The target is a bacterial toxin.

Target sequence: MASTGVHPRVCLRHPELSEDDVLAAWKGVIASSPRLQKDRDEYVAVGFDGNGRLLEMVAVRGANGHWLIYHAMTPPSARTLGELGMGR

Starting antibody Fv, with heavy (HC) and light (LC) variable domains each numbered sequentially: VH: QVQLEQSGAEVKKPGSSVKVSCKASGPKITSHFISWVRQAPGQGLEWMGRILPALDLTNYAQKFQGRVTFTADKSTATSYMELRSLKSEDTAVYYCARDESIYYTLVIRVWGLGTTVTVSS VL: DIVMTQSPLSLPVIPGEPASISCRSSQSLVGFNGKNLLDWYLQKPGQSPQLLIYLGSNRASGVPDRFSGSGSGTDFTLTISRVEAEDVGVYYCLQTYNSKSPTFGGGTKLEIK

Nothing here is measured in an assay: all structures and effects on binding are a model's predictions.

Trial 1. What do HC S101A and Y104E, both in CDR-H3, do to the starting design?

Result: The modelled interaction is about as strong as before, so the start remains the template, the running best. HC Y104 lies against target W26 and K27, whereas glutamate only grazes target V29. Position 101 makes little contact either way. The aromatic ring appears dispensable, though new packing between HC S31 and target F48 may offset its loss.

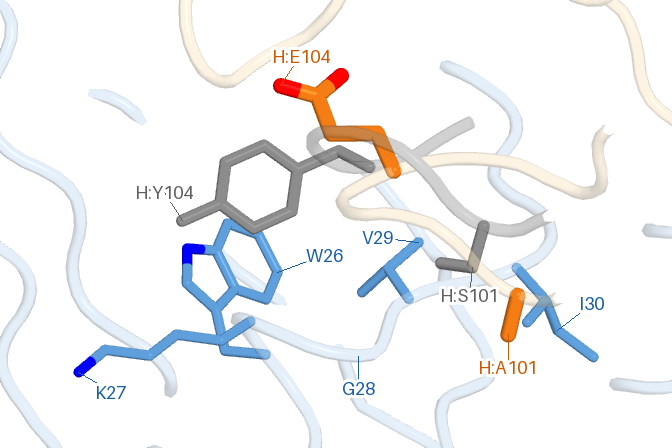
HC Y104E and S101A beside target W26 to I30, with old side chains gray, new ones orange and target residues blue. Only one of the repeated predictions is pictured each time, with dashes for its possible hydrogen bonds; some don't hold up in repeat predictions, and the text doesn't count them.

Trial 2. What happens with HC F33L in CDR-H1 and HC L57T in CDR-H2?

Result: The modelled interaction gets weaker, and both mutations are dropped. In the template, HC F33 meets target I30 and M86, and HC L57 meets target L81. Both replacements offer less nonpolar surface, a possible cause, but the variant cannot be placed reliably.

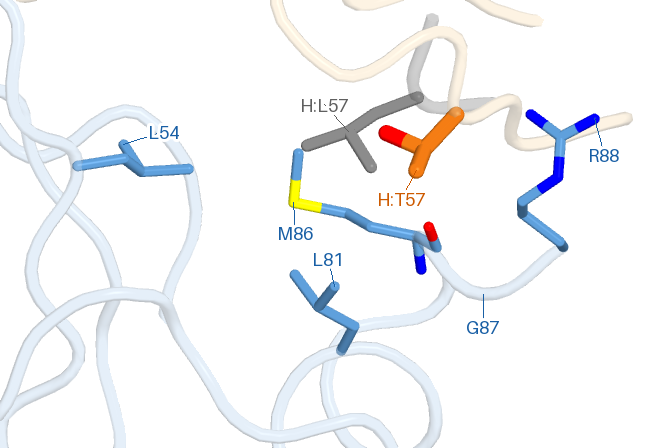
HC L57T near target L54, L81, M86, G87 and R88.

Trial 3. How do LC V30I and K35I, both in CDR-L1, fare?

Result: They weaken the modelled interaction and are not kept. LC V30 only brushes target Y43, and LC K35 has no consistent partner. The variant's position is uncertain, and these sparse contacts do not explain the decline.

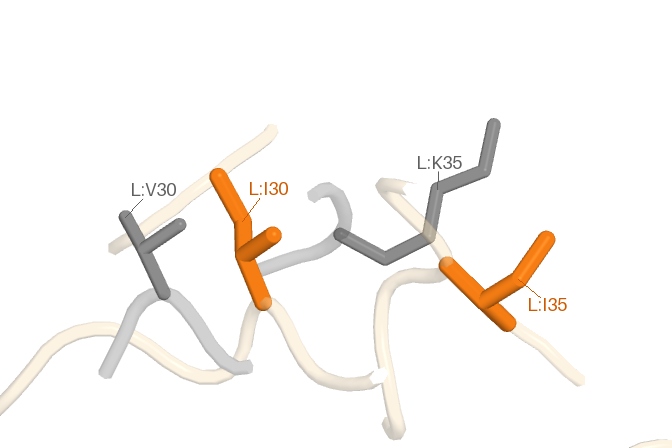
LC V30I and K35I, with no target residue near enough to draw.

Trial 4. What follows from HC F33A with LC F32L in CDR-L1?

Result: Modelled strength hardly moves, and the template stays. LC F32 sits among target W26, V29, S32, Y43 and W67, and leucine retains the aromatic partners. HC A33 loses target I30 and M86, while HC L52 picks up I30 and HC S31 reaches target F48. Neighbours may thus cover for the missing HC ring.

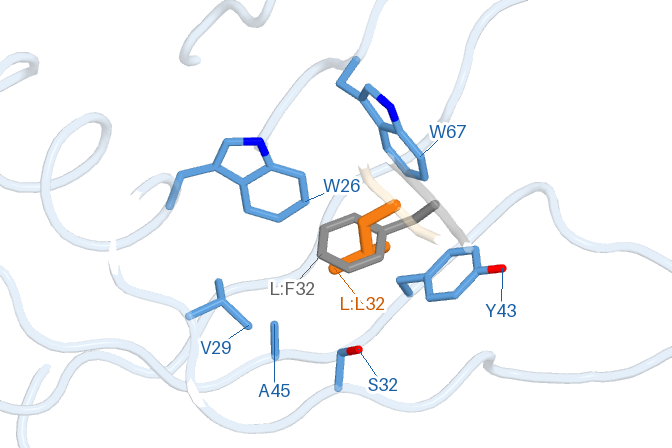
LC F32L among target W26, V29, S32, Y43 and W67.

Trial 5. What is the effect of HC F33W with HC Y104A?

Result: The modelled interaction holds level, and neither mutation is adopted. Tryptophan keeps target M86 but not I30, and alanine gives up target W26 and K27. Hydrogen bonds gained by LC Y97 and N98, to target Y43 and S33, may compensate. Again the HC 104 ring seems optional.

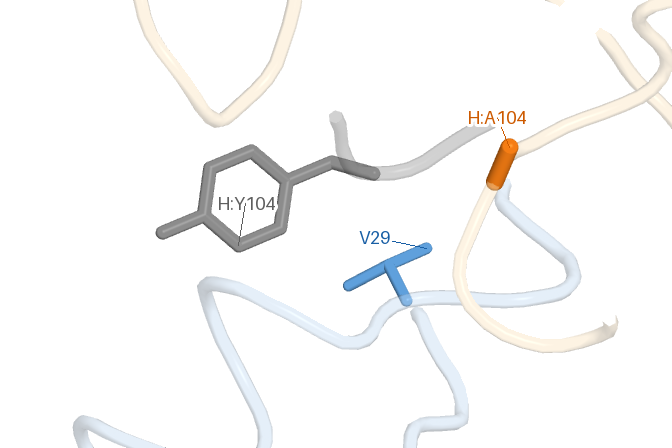
HC Y104A near target V29, with the old binder laid onto the new pose.

Trial 6. How does the template respond to HC S101L and LC N33Y, the latter in CDR-L1?

Result: The modelled interaction gets much weaker, so the pair is discarded. HC S101 skims target G28, V29 and I30, and LC N33 skims target W67. Either larger side chain might crowd the interface, but no dependable pose shows whether it does.

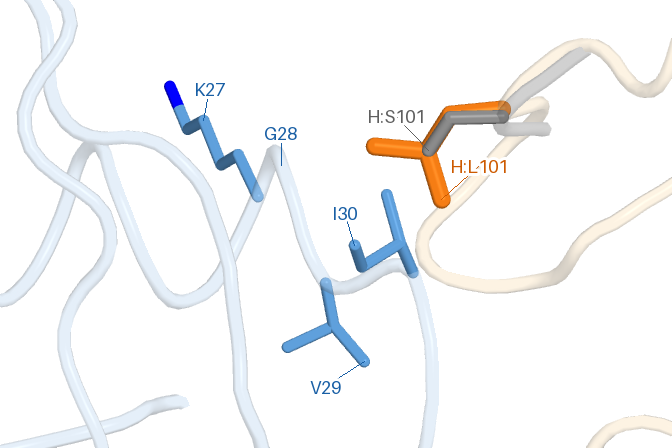
HC S101L near target K27 to I30, with the variant laid onto the earlier design's pose.

Trial 7. What comes of HC N59G in CDR-H2 with LC F32M?

Result: There is no real change in the modelled interaction, and the template stands. Glycine removes the hydrogen bond from HC N59 to the backbone of target G85. Methionine packs only against target W26, and LC Y97 loses its bond to target Y43. The contacts do not explain why these losses cost so little.

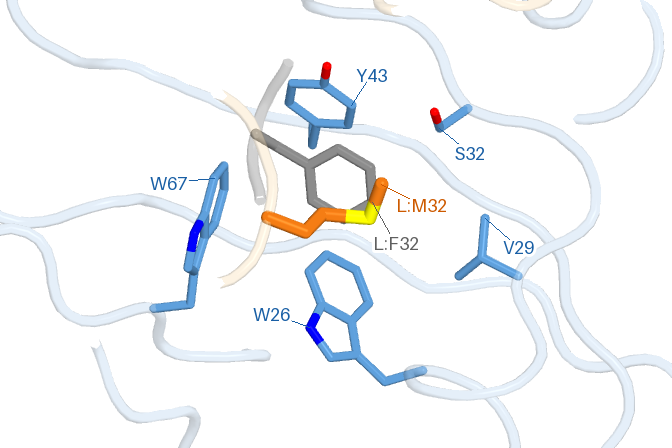
LC F32M with target W26, V29, S32, Y43 and W67.

Trial 8. What do HC S101D and LC F32S do together?

Result: A much weaker modelled interaction rules them out. The new contacts are unknown, since no trustworthy pose emerges. Serine probably cannot cover target W26, Y43 and W67 as phenylalanine does, while aspartate may bring charge too close to nonpolar target V29 and I30. Either could be responsible.

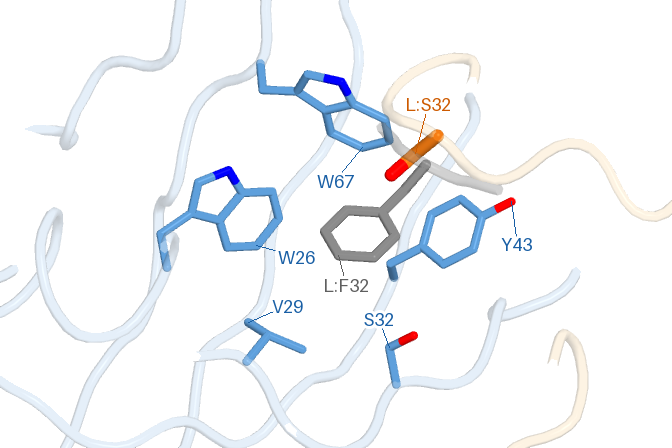
LC F32S near target W26, Y43 and W67, with the variant laid onto the earlier design's pose.

Trial 9. How do HC L106Y in CDR-H3 and LC G31F in CDR-L1 fare?

Result: The modelled interaction stays about even, and neither is carried forward. The new LC ring rests against target Y43, which glycine hardly reaches. However, tyrosine loosens the hold of HC 106 on target I30, and LC F32 loses target V29. Gain and loss may cancel.

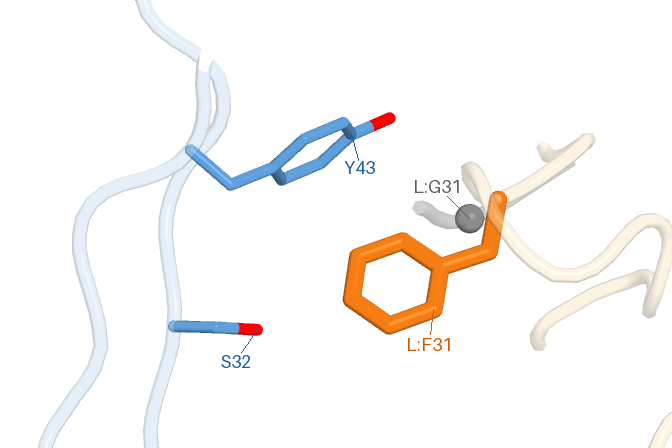
LC G31F beside target S32 and Y43.

Trial 10. What happens when LC F32L is paired with LC N33M?

Result: The modelled interaction gets much stronger, and this variant becomes the template. Leucine keeps all of phenylalanine's partners. Where asparagine just brushes target W67, methionine packs against target A2, W26 and W67, plausibly because its flexible, nonpolar chain fits along the tryptophan rings. LC S99 also gains a backbone hydrogen bond with target S32, while HC N59 loses its bond to target G85. The contacts point to methionine, but neither mutation is tested alone.

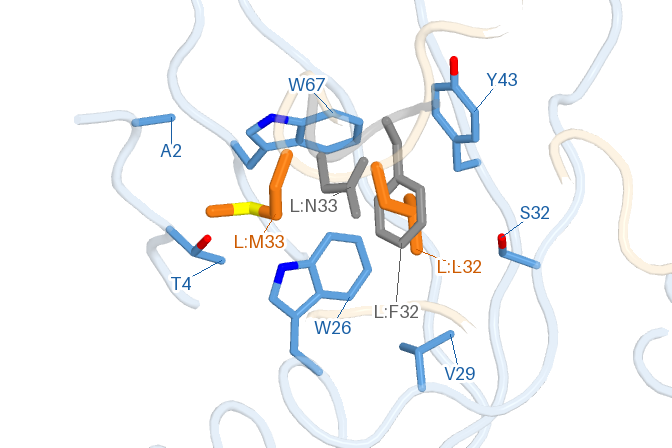
LC F32L and N33M with target A2, W26, V29, Y43 and W67.

Trial 11. What is the effect of HC T105M in CDR-H3 with LC L32G?

Result: Modelled binding weakens sharply, and the template is retained. Glycine removes the side chain that sits among target W26, Y43 and W67, echoing the serine of trial 8. HC T105 only grazes target V29, and methionine there could also contribute. The variant's placement is too uncertain to tell.

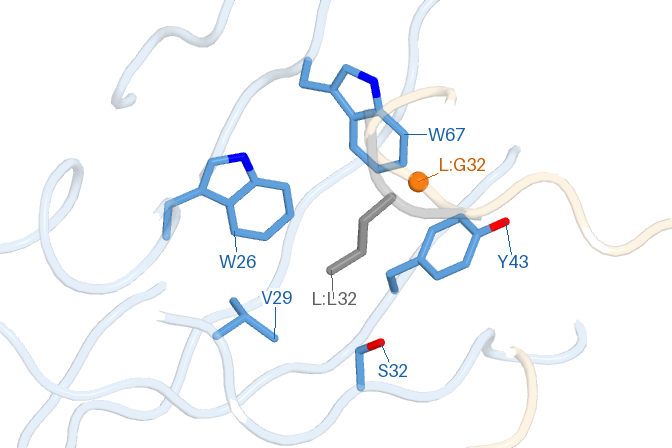
LC L32G near target W26, Y43 and W67, with the variant laid onto the earlier design's pose.

Trial 12. What follows from HC D56G in CDR-H2 with LC G34D in CDR-L1?

Result: The modelled interaction gets stronger, and both mutations enter the template. LC G34 scarcely reaches target R61 and W67, but aspartate lies against R61 and forms a salt bridge with it. HC 56 stays in faint contact with target G87 and R88. The new charge pair is the likelier cause, although the two changes are not separated.

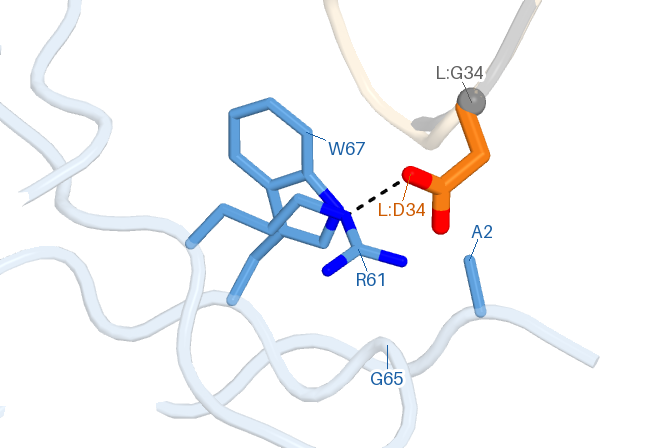
LC G34D with target A2, R61, G65 and W67.

Trial 13. What do HC T30P in CDR-H1 and LC A60F in CDR-L2 do?

Result: They leave the modelled interaction essentially unchanged and are set aside. Proline makes only a glancing contact with target F48, and LC 60 has no lasting contact before or after. Both seem too peripheral to matter, although HC L57 gains target M86.

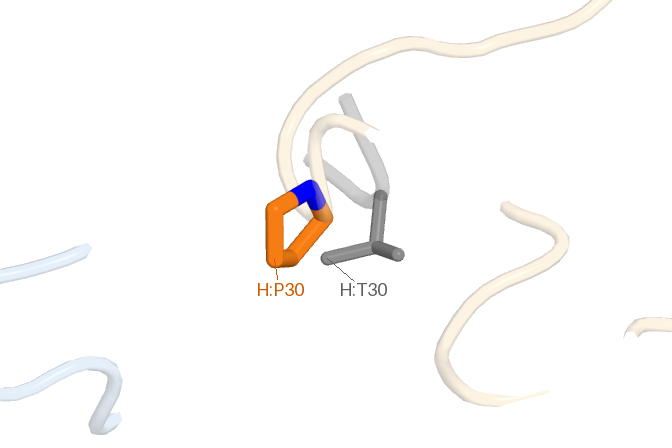
HC T30P, with no target residue near enough to draw.

Trial 14. How does the template respond to HC L52Y in CDR-H2 and LC L32Y?

Result: The modelled interaction becomes far weaker, and both leucines stay. HC Y52 keeps target F48 but loses I30, while LC Y32 keeps target W26, V29 and Y43 but loses S32 and W67. HC S31, L55 and L57 also let go of target F48, L54 and L81, respectively, and new contacts elsewhere do not appear to compensate. Since phenylalanine is tolerated at LC 32, any problem there may come from the hydroxyl, but HC Y52 could equally be the cause.

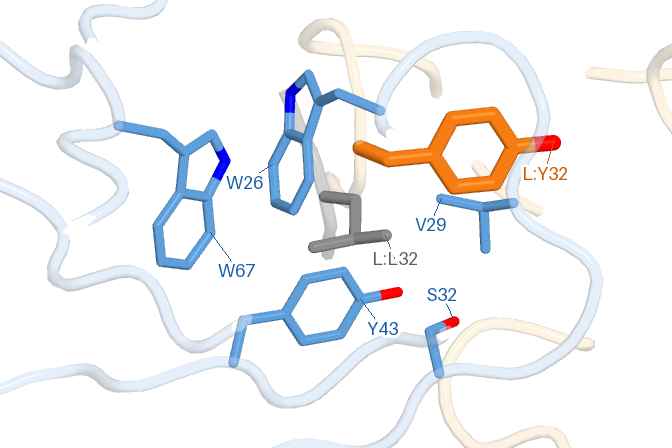
LC L32Y among target W26, V29, S32, Y43 and W67.

Trial 15. What comes of HC S101A and Y103L, both in CDR-H3?

Result: The modelled interaction is neither clearly stronger nor weaker, so the template stays. Both positions remain in light contact with the target's K27 to I30 stretch, and HC L55 loses a hydrogen bond to target R88. As in trial 1, alanine seems an acceptable small substitute at HC 101.

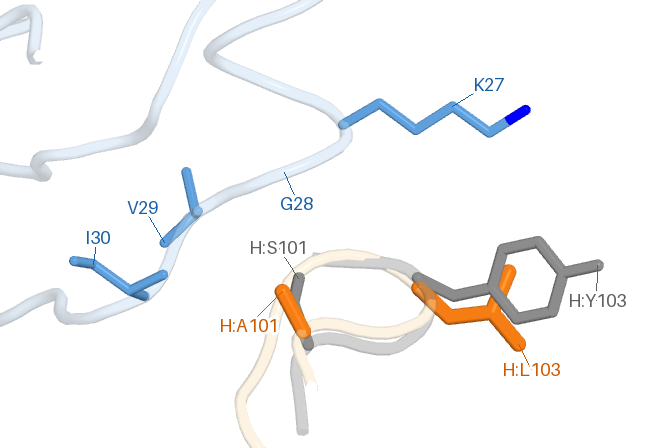
HC S101A and Y103L beside target K27 to I30.

Trial 16. What happens with LC G31P and D34Y?

Result: The modelled interaction gets much weaker, and the pair is rejected. Tyrosine cannot form aspartate's salt bridge with target R61. Proline may also constrain the loop near target Y43 and W67, where phenylalanine is tolerated in trial 9. With no reliable pose, both explanations remain tentative.

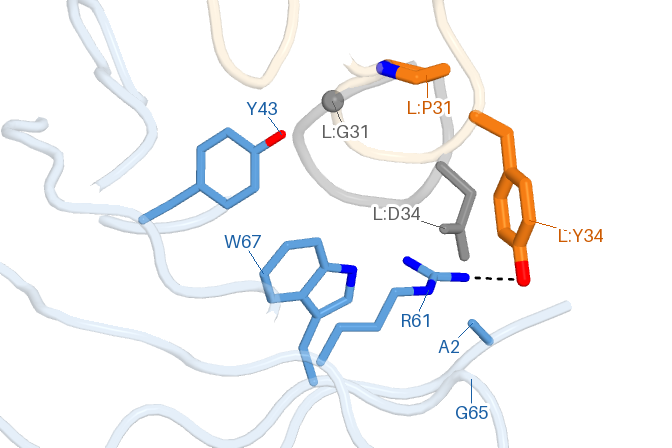
LC D34Y and G31P near target A2, Y43, R61, G65 and W67.

The best design overall comes from trial 12. It carries LC F32L, N33M and G34D with HC D56G, and its modelled interaction is much stronger than that of the start.

Final sequence: VH: QVQLEQSGAEVKKPGSSVKVSCKASGPKITSHFISWVRQAPGQGLEWMGRILPALGLTNYAQKFQGRVTFTADKSTATSYMELRSLKSEDTAVYYCARDESIYYTLVIRVWGLGTTVTVSS VL: DIVMTQSPLSLPVIPGEPASISCRSSQSLVGLMDKNLLDWYLQKPGQSPQLLIYLGSNRASGVPDRFSGSGSGTDFTLTISRVEAEDVGVYYCLQTYNSKSPTFGGGTKLEIK

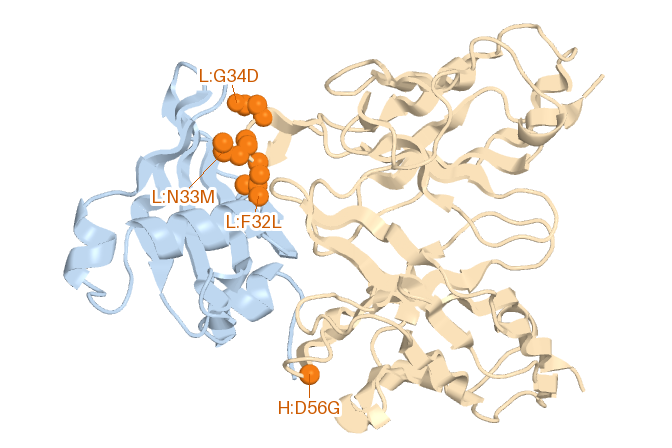
The final complex, with the target pale blue, the binder pale orange and side chains that differ from the start as orange spheres.

For this target, the predictions favor a CDR-L1 that covers the aromatic patch of W26, Y43 and W67 and meets R61 with a negative charge. That means a substantial nonpolar side chain such as leucine at LC 32, methionine at LC 33 and aspartate at LC 34. LC 97 to 100 add packing and hydrogen bonds, mainly along the target's A31 to P34 strand. Nonpolar HC 33, 52, 55, 57 and 106 cover target I30, F48, L54, L81 and M86, while HC T58 and N59 bond to the backbone of the target's G85 to G87 loop. HC 33 and 104 both allow some variation.

The predictions favor keeping HC 101 small and uncharged. They argue against serine, glycine or tyrosine at LC 32, proline at LC 31, and tyrosine at LC 33, LC 34 or HC 52, though each warning rests on a pair of mutations.